# Substitutions in a minibinder against a bacterial DUF4258 protein

The starting design was an 81-residue helical minibinder lying across a helix, several strands and adjoining loops of a bacterial DUF4258 domain-containing protein. All structures and binding outcomes here came from computed models, not measurements.

Target sequence: MVSYVNSPKVRFSRHAIQRMFERSIPSSVVAQVARNGAIIEDYPNDAPSPSRLQLGWNGGYPLHVVVAQDPDGSLTVITTYIPELDRWEGNYRRRKKK

Starting binder: MTKEELLEFLGEGSMYSFKNAVKKDPKRYEKIEKKIAELVKKYGVKLTEEEIRSIAKSIMFLEIKGDDDIIDILEEVLRKQ

The predicted pose of the binder on its target:
Amino acid sequence: MVSYVNSPKVRFSRHAIQRMFERSIPSSVVAQVARNGAIIEDYPNDAPSPSRLQLGWNGGYPLHVVVAQDPDGSLTVITTYIPELDRWEGNYRRRKKK
Amino acid sequence: MTKEELLEFLGEGSMYSFKNAVKKDPKRYEKIEKKIAELVKKYGVKLTEEEIRSIAKSIMFLEIKGDDDIIDILEEVLRKQ
Repeated sequence: MVSYVNSPKVRFSRHAIQRMFERSIPSSVVAQVARNGAIIEDYPNDAPSPSRLQLGWNGGYPLHVVVAQDPDGSLTVITTYIPELDRWEGNYRRRKKK
Repeated sequence: MTKEELLEFLGEGSMYSFKNAVKKDPKRYEKIEKKIAELVKKYGVKLTEEEIRSIAKSIMFLEIKGDDDIIDILEEVLRKQ
């Protein structure tokens, strides 16, 4: 019986795949963060599905993953990037002021 | 770069939007829209005004989520054509 309830299927948008390639981010790490990362921003009004910004780690490097919660229980990674301290506070959870 | 290649660059991410993002920061939206219009004209990508607006909304959506180097990367990709 299905570990997918505890480990939902992760899909990657074409944009996310391109950004992972450009930024040398392994898809396994992105999927882990999509499933288990800390939710640092919530976007319940996104369409077609609600989405979240999640924080995780690629080794010692922070990773942000934007993930949509699809109605079938799957997750779709919309994009991913390495947060920079010129835009994020040192814990990578809060945006710096303009 | 062709119109199709530009739309593929934005990919499935362009299908996600934050409703009313324009209302929250109309000045930023206008800057993005103008920049996209300038880039497509400069590099000969033929898009309607509606397509430019759709692309600008998608870019603003991603920028709000923190993925904020898209315009710079897009310009670099367009230059390499």

The binder's first helix met target Ser13, Arg14 and Gln18, and its loop residue Tyr16 rested against target Pro48, Ala68 and Ile78. From the fourth helix, binder Phe61, Leu62 and Lys65 reached the target's strands. Binder Asp67, Asp68 and Asp69 followed in a loop facing target Arg19, Arg23 and Arg87.

Each trial modified the best design so far, called the reference.

## Trial 1: Lys65Phe

Lys65Phe, in the fourth helix, gave a predicted loss. The lysine had lain against target Tyr43 and Val66 and formed a salt bridge with Asp46. Phenylalanine cannot form that bridge, a plausible cause, though the variant's placement was uncertain.

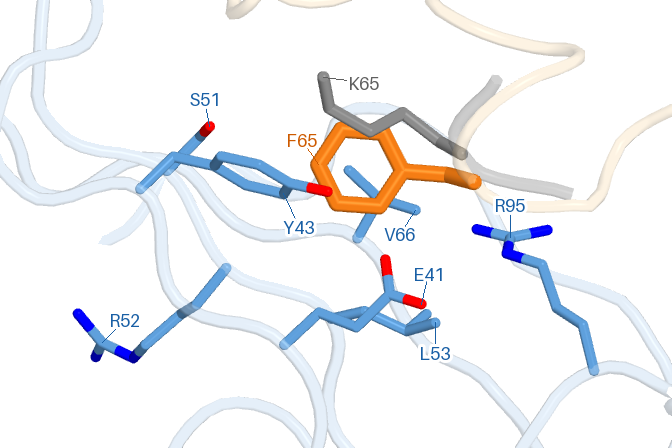
Lys65Phe near target Tyr43 and Val66, with the old side chain gray, the new one orange and target residues blue. Throughout, dashed lines are the polar contacts of just the one model drawn; the description keeps to bonds found in a majority of the models.

## Trial 2: Met15Phe and Asp69Tyr

Predicted binding was weaker with Met15Phe and Asp69Tyr. Met15, in the first helix, had only grazed the target, whereas Asp69 had paired with target Arg19 and Arg23. Losing that charge may have mattered, but the paired substitutions and an unreliable model left this open.

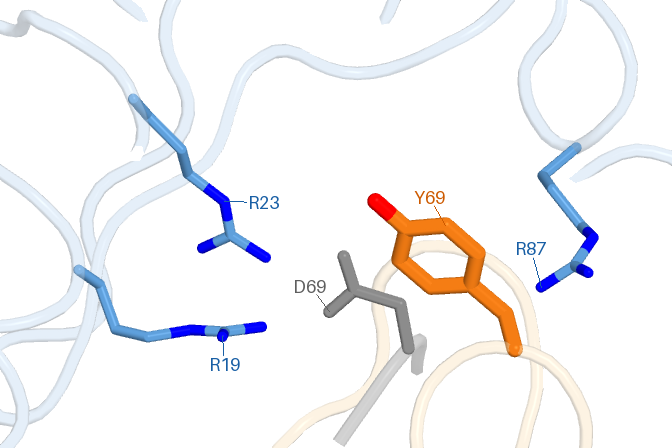
Asp69Tyr, overlaid on the earlier pose, near target Arg19 and Arg23.

## Trial 3: Phe18Met and Lys65Tyr

Phe18Met with Lys65Tyr was predicted to be harmful. Loop residue Phe18 had scarcely reached target Asp46, while tyrosine removed the positive charge that paired with it. The latter echoed trial 1, though the new contacts could not be trusted.

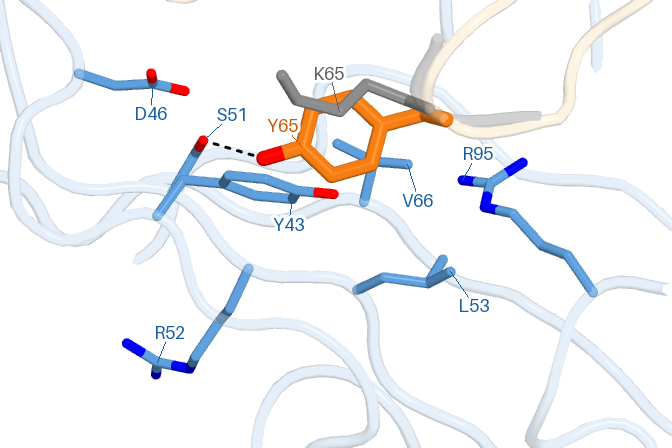
Lys65Tyr near target Tyr43, Asp46 and Val66.

## Trial 4: Lys19Glu and Lys65Arg

Lys19Glu and Lys65Arg left predicted affinity essentially unchanged. Binder Lys19, in the second helix, had been peripheral. Arginine may have preserved the attraction to target Asp46, although the model was too uncertain to show it.

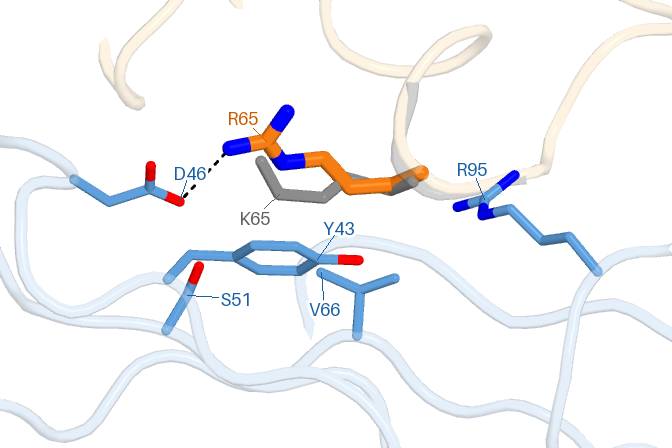
Lys65Arg near target Tyr43 and Asp46.

## Trial 5: Tyr16Phe

Tyr16Phe was predicted to be harmless. The ring kept target Pro48 and met Ala47 while losing Ala68 and Ile78, so the hydroxyl seemed dispensable. Without a gain, the starting design remained the reference.

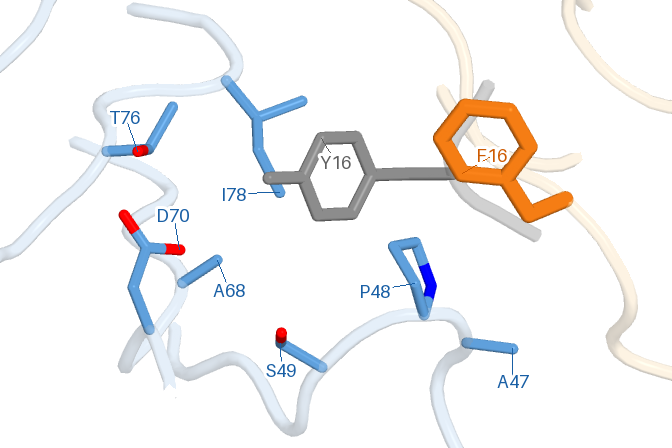
Tyr16Phe near target Ala47, Pro48, Ala68 and Ile78.

## Trial 6: Glu12Asn and Asp67Ala

Predicted affinity fell with Glu12Asn and Asp67Ala. Glu12, in the first helix, had hydrogen-bonded to the backbone of target Arg14. Asp67 had bonded to target His15 and Thr79 and formed salt bridges with Arg19 and Arg23. Alanine offers none of that chemistry, but neither substitution was isolated and the placement was doubtful.

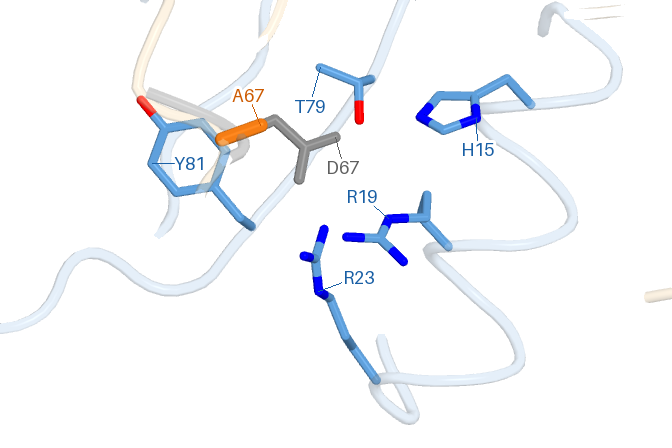
Asp67Ala, overlaid on the earlier pose, near target His15, Arg19, Arg23 and Thr79.

## Trial 7: Leu10Tyr

Leu10Tyr produced a large predicted gain and became the reference. The leucine, in the first helix, had made no consistent contact. Tyrosine lay against target Arg19 and hydrogen-bonded to it and Glu22, so its longer reach and polar tip probably suited this charged helix.

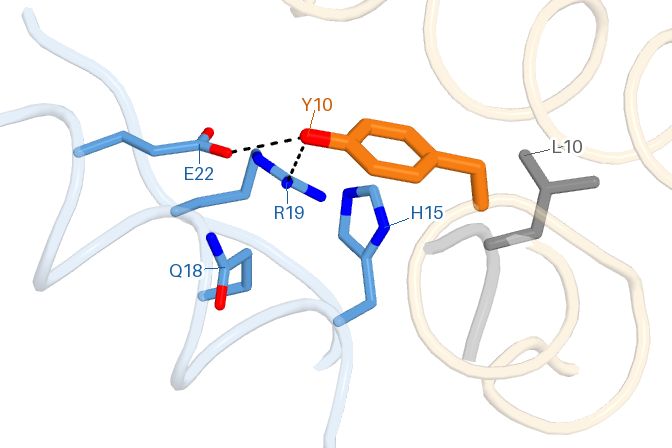
Leu10Tyr near target Arg19 and Glu22.

## Trial 8: Phe9Val and Ile70Glu

Predicted affinity rose with Phe9Val and Ile70Glu, and both were carried forward. Val9 kept contact with target Arg14 and Gln18 and nestled against His15. In the fifth helix, Ile70 had merely brushed the target, whereas glutamate hydrogen-bonded to target His15 and formed a salt bridge with Arg19. Binder Tyr10 also reached target His15. The acid suited this basic patch, though either substitution could have contributed.

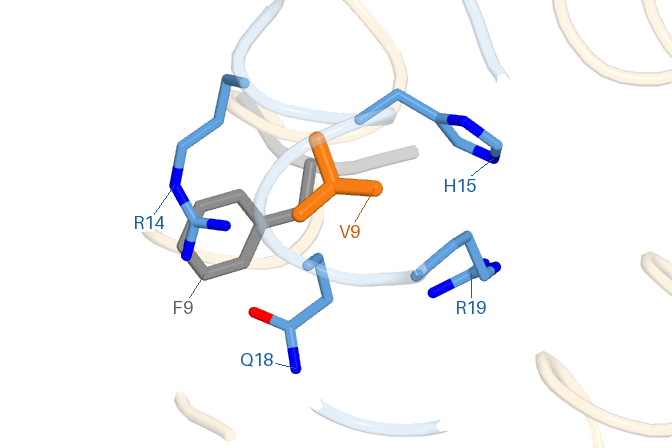
Phe9Val near target Arg14, His15 and Gln18.

## Trial 9: Met1Asn and Gly11Ala

Met1Asn and Gly11Ala brought a predicted gain, making this the reference. Neither new residue consistently touched the target, and the N-terminal contact with target Gln18 disappeared, while binder Phe61 gained target Val66. Alanine might have steadied the first helix, but the contacts did not explain the result.

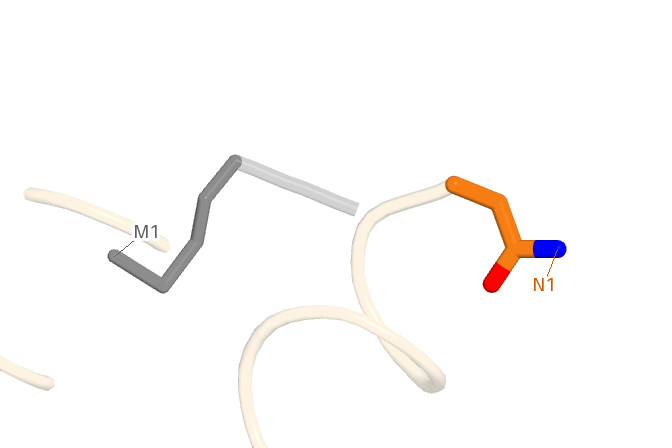
Met1Asn, with the old binder overlaid on the new pose and no target residue close enough to draw.

## Trial 10: Val9Thr and Lys65Phe

Val9Thr with Lys65Phe caused a large predicted loss. Thr9 traded contact with target Arg14 for a hydrogen bond to Gln18. Phe65 spread onto target Ser51, Arg52 and Leu53 but gave up the Asp46 salt bridge. The broader contact evidently could not offset what the pair cost.

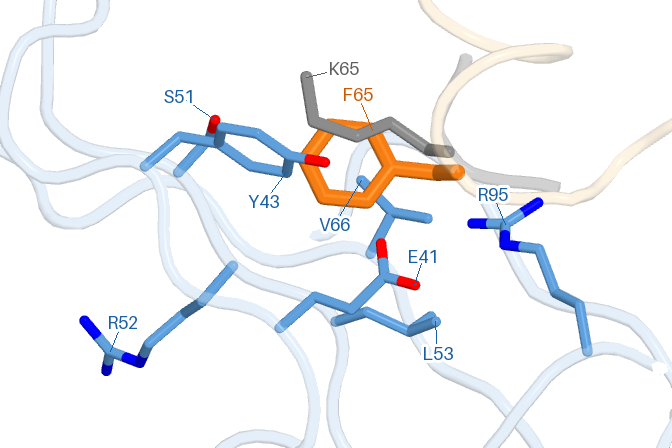
Lys65Phe near target Tyr43, Ser51, Arg52 and Leu53.

## Trial 11: Asp67Glu and Glu70Leu

Predicted binding was much weaker with Asp67Glu and Glu70Leu. Position 67 lost target Arg23, Thr79 and Tyr81, and position 70 lost His15 and Arg19. The binder moved, pulling its Val9 and Tyr10 off target His15. Keeping the charge at 67 was not enough in this combination.

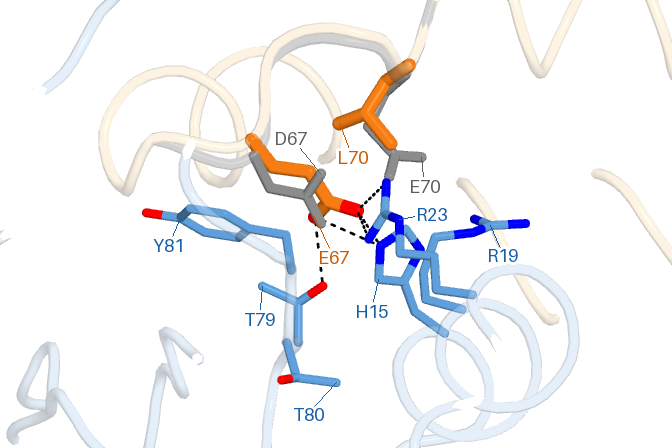
Asp67Glu and Glu70Leu near target His15, Arg19, Arg23 and Thr79.

## Trial 12: Tyr16Leu and Lys65Trp

Predicted affinity dropped sharply with Tyr16Leu and Lys65Trp. Leucine only skimmed target Ala47 and Pro48, which the tyrosine had covered along with Ala68 and Ile78. Tryptophan, like phenylalanine, broadened the strand contact but lost target Asp46. Both changes may have hurt.

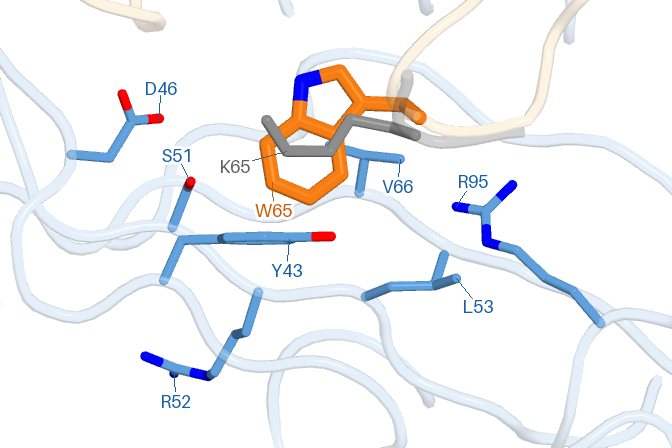
Lys65Trp near target Tyr43, Asp46 and Leu53.

## Trial 13: Asp69Glu

Asp69Glu made no appreciable difference to predicted binding and was not kept. The longer acid retained the salt bridge to target Arg23, apparently tolerating a closer approach to the like-charged Glu84.

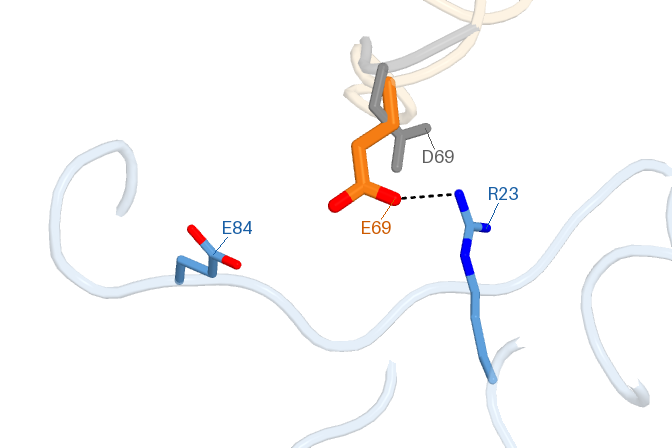
Asp69Glu near target Arg23 and Glu84.

## Trial 14: Glu8Ile and Ile73Val

Glu8Ile and Ile73Val were predicted to be very harmful. In the first helix, Ile8 leaned on target Arg14, which the glutamate had only grazed, while binder Val9 lost that contact. In the fifth, Val73 still touched target Arg19. These small changes did not explain so large a loss.

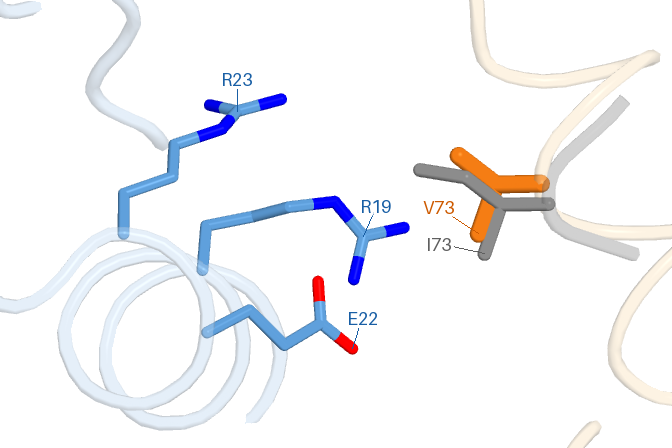
Ile73Val near target Arg19, Glu22 and Arg23.

## Trial 15: Ile64Thr and Lys65Phe

A predicted loss followed Ile64Thr and Lys65Phe. Thr64, in the fourth helix, preserved the backbone hydrogen bond to target Arg95. Phe65 again lacked the bridge to target Asp46, making it the likelier cause.

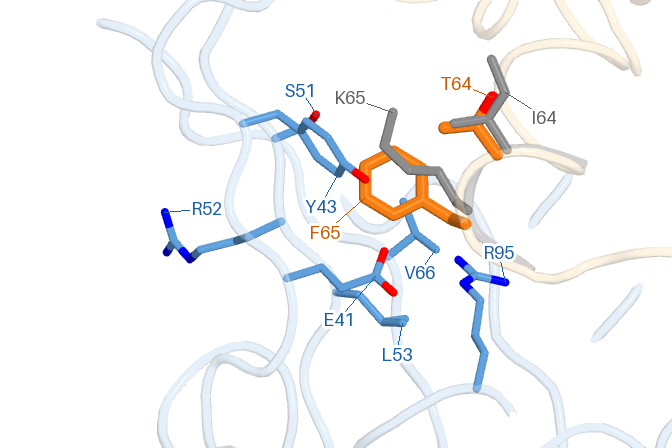
Lys65Phe and Ile64Thr near target Tyr43, Val66 and Arg95.

## Trial 16: Lys65Phe and Asp69Glu

Lys65Phe with Asp69Glu weakened predicted binding. Glu69 still paired with target Arg23 and had been neutral alone. That pointed to Phe65, which once more exchanged target Asp46 for wider strand contact.

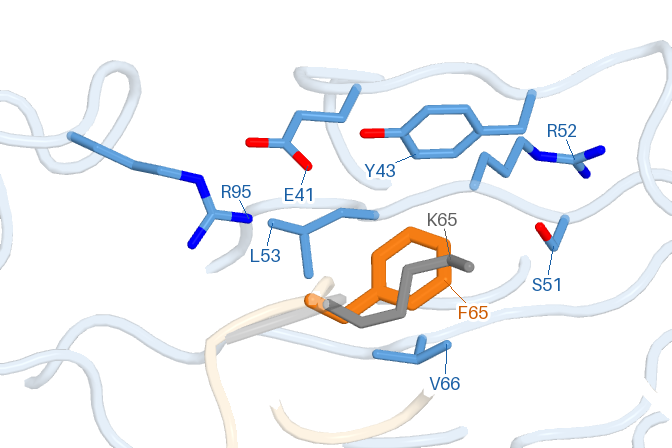
Lys65Phe near target Tyr43, Leu53 and Val66.

## Trial 17: Phe61Leu and Gly66Arg

Phe61Leu and Gly66Arg led to a steep predicted loss. Phe61 had covered target Val66 and Ile78, and binder loop residue Gly66 had sat near target Tyr81 and Arg95. Less hydrophobic coverage or repulsion between arginines could have been responsible, but no dependable complex emerged.

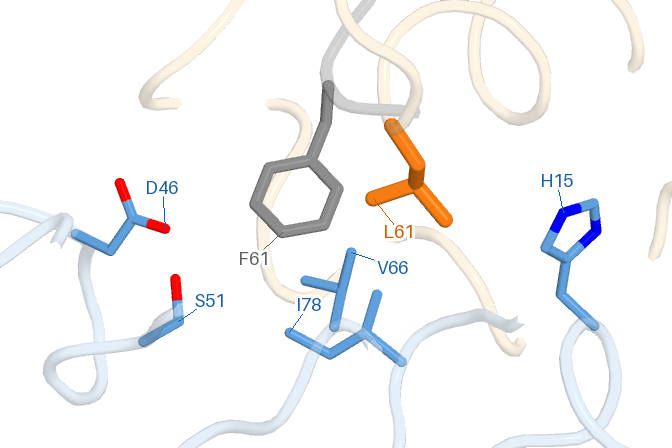
Phe61Leu near target Val66 and Ile78.

## Trial 18: Glu70Asn

Glu70Asn alone lowered predicted affinity greatly. Asparagine hydrogen-bonded to target Arg19 but lost the salt bridge and His15, and binder Tyr10 lost its bond to that arginine. Binder Asp67 and Asp69 picked up target Arg19 without making up the loss. Glutamate's charge and reach probably both mattered.

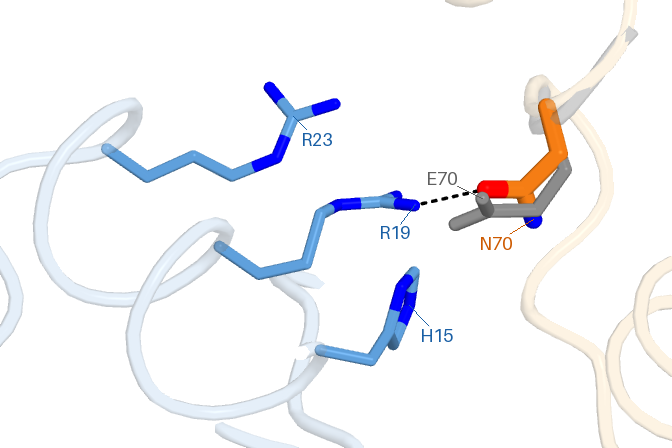
Glu70Asn near target His15, Arg19 and Arg23.

## Trial 19: Glu12Leu and Glu70Ile

Glu12Leu and Glu70Ile made predicted binding far weaker. The binder settled differently: position 12 left target Ser13, and Ile70 met target Ile17 and Phe21 instead of His15 and Arg19. This fitted a role for Glu70 in holding the orientation, though Leu12 may have contributed.

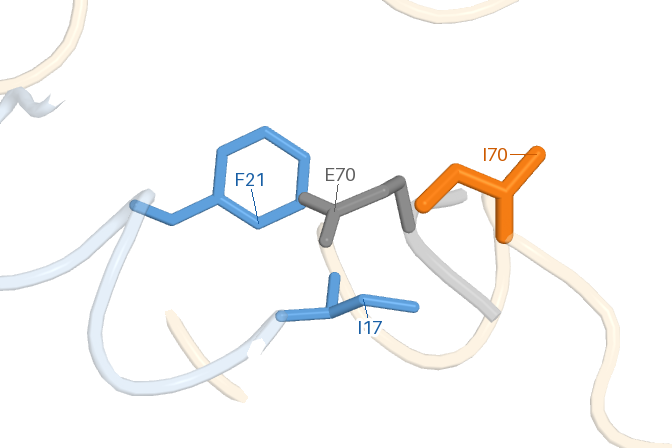
Glu70Ile, with the old binder overlaid on the new pose, near target Ile17 and Phe21.

## The final design

The best design came from trial 9 and carried Met1Asn, Phe9Val, Leu10Tyr, Gly11Ala and Ile70Glu. Its predicted binding was much stronger than the starting design's, and its interface was modelled with confidence.

Final binder: NTKEELLEVYAEGSMYSFKNAVKKDPKRYEKIEKKIAELVKKYGVKLTEEEIRSIAKSIMFLEIKGDDDEIDILEEVLRKQ

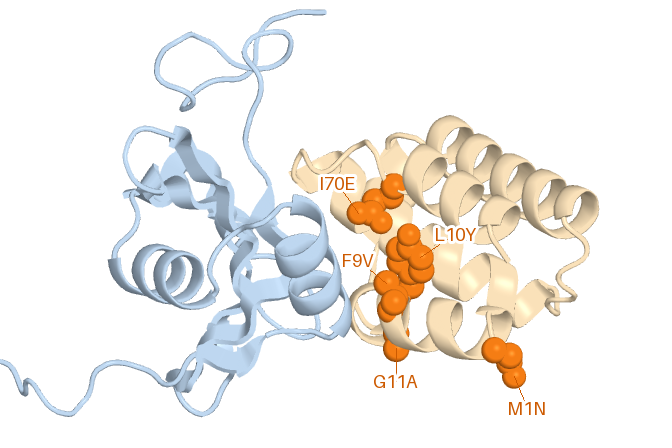
The final complex, with the target pale blue, the binder pale orange and side chains that differ from the start as orange spheres.

## What this target wants from a binder

The predictions favored polar, charge-matched partners for the target's His15, Arg19 and Arg23. Single substitutions supported tyrosine at binder position 10 and glutamate at 70. Binder Asp67 and an acid of either length at 69 served target Arg23, while the untested Asp68 paired with target Arg87.

Opposite target Asp46, the predictions favored a positive side chain at binder position 65: lysine, or less certainly arginine. Every variant with an aromatic residue there fared worse, even when it covered more surface.

The nonpolar contacts came from an aromatic ring at binder position 16 against target Pro48, Phe61 against target Val66 and Ile78, and Val9 and Leu62 against target His15. Shrinking the rings at 16 or 61, or altering Asp67, accompanied predicted losses, though only in paired substitutions. The clearest changes to avoid were those that removed the charge at 65 or 70.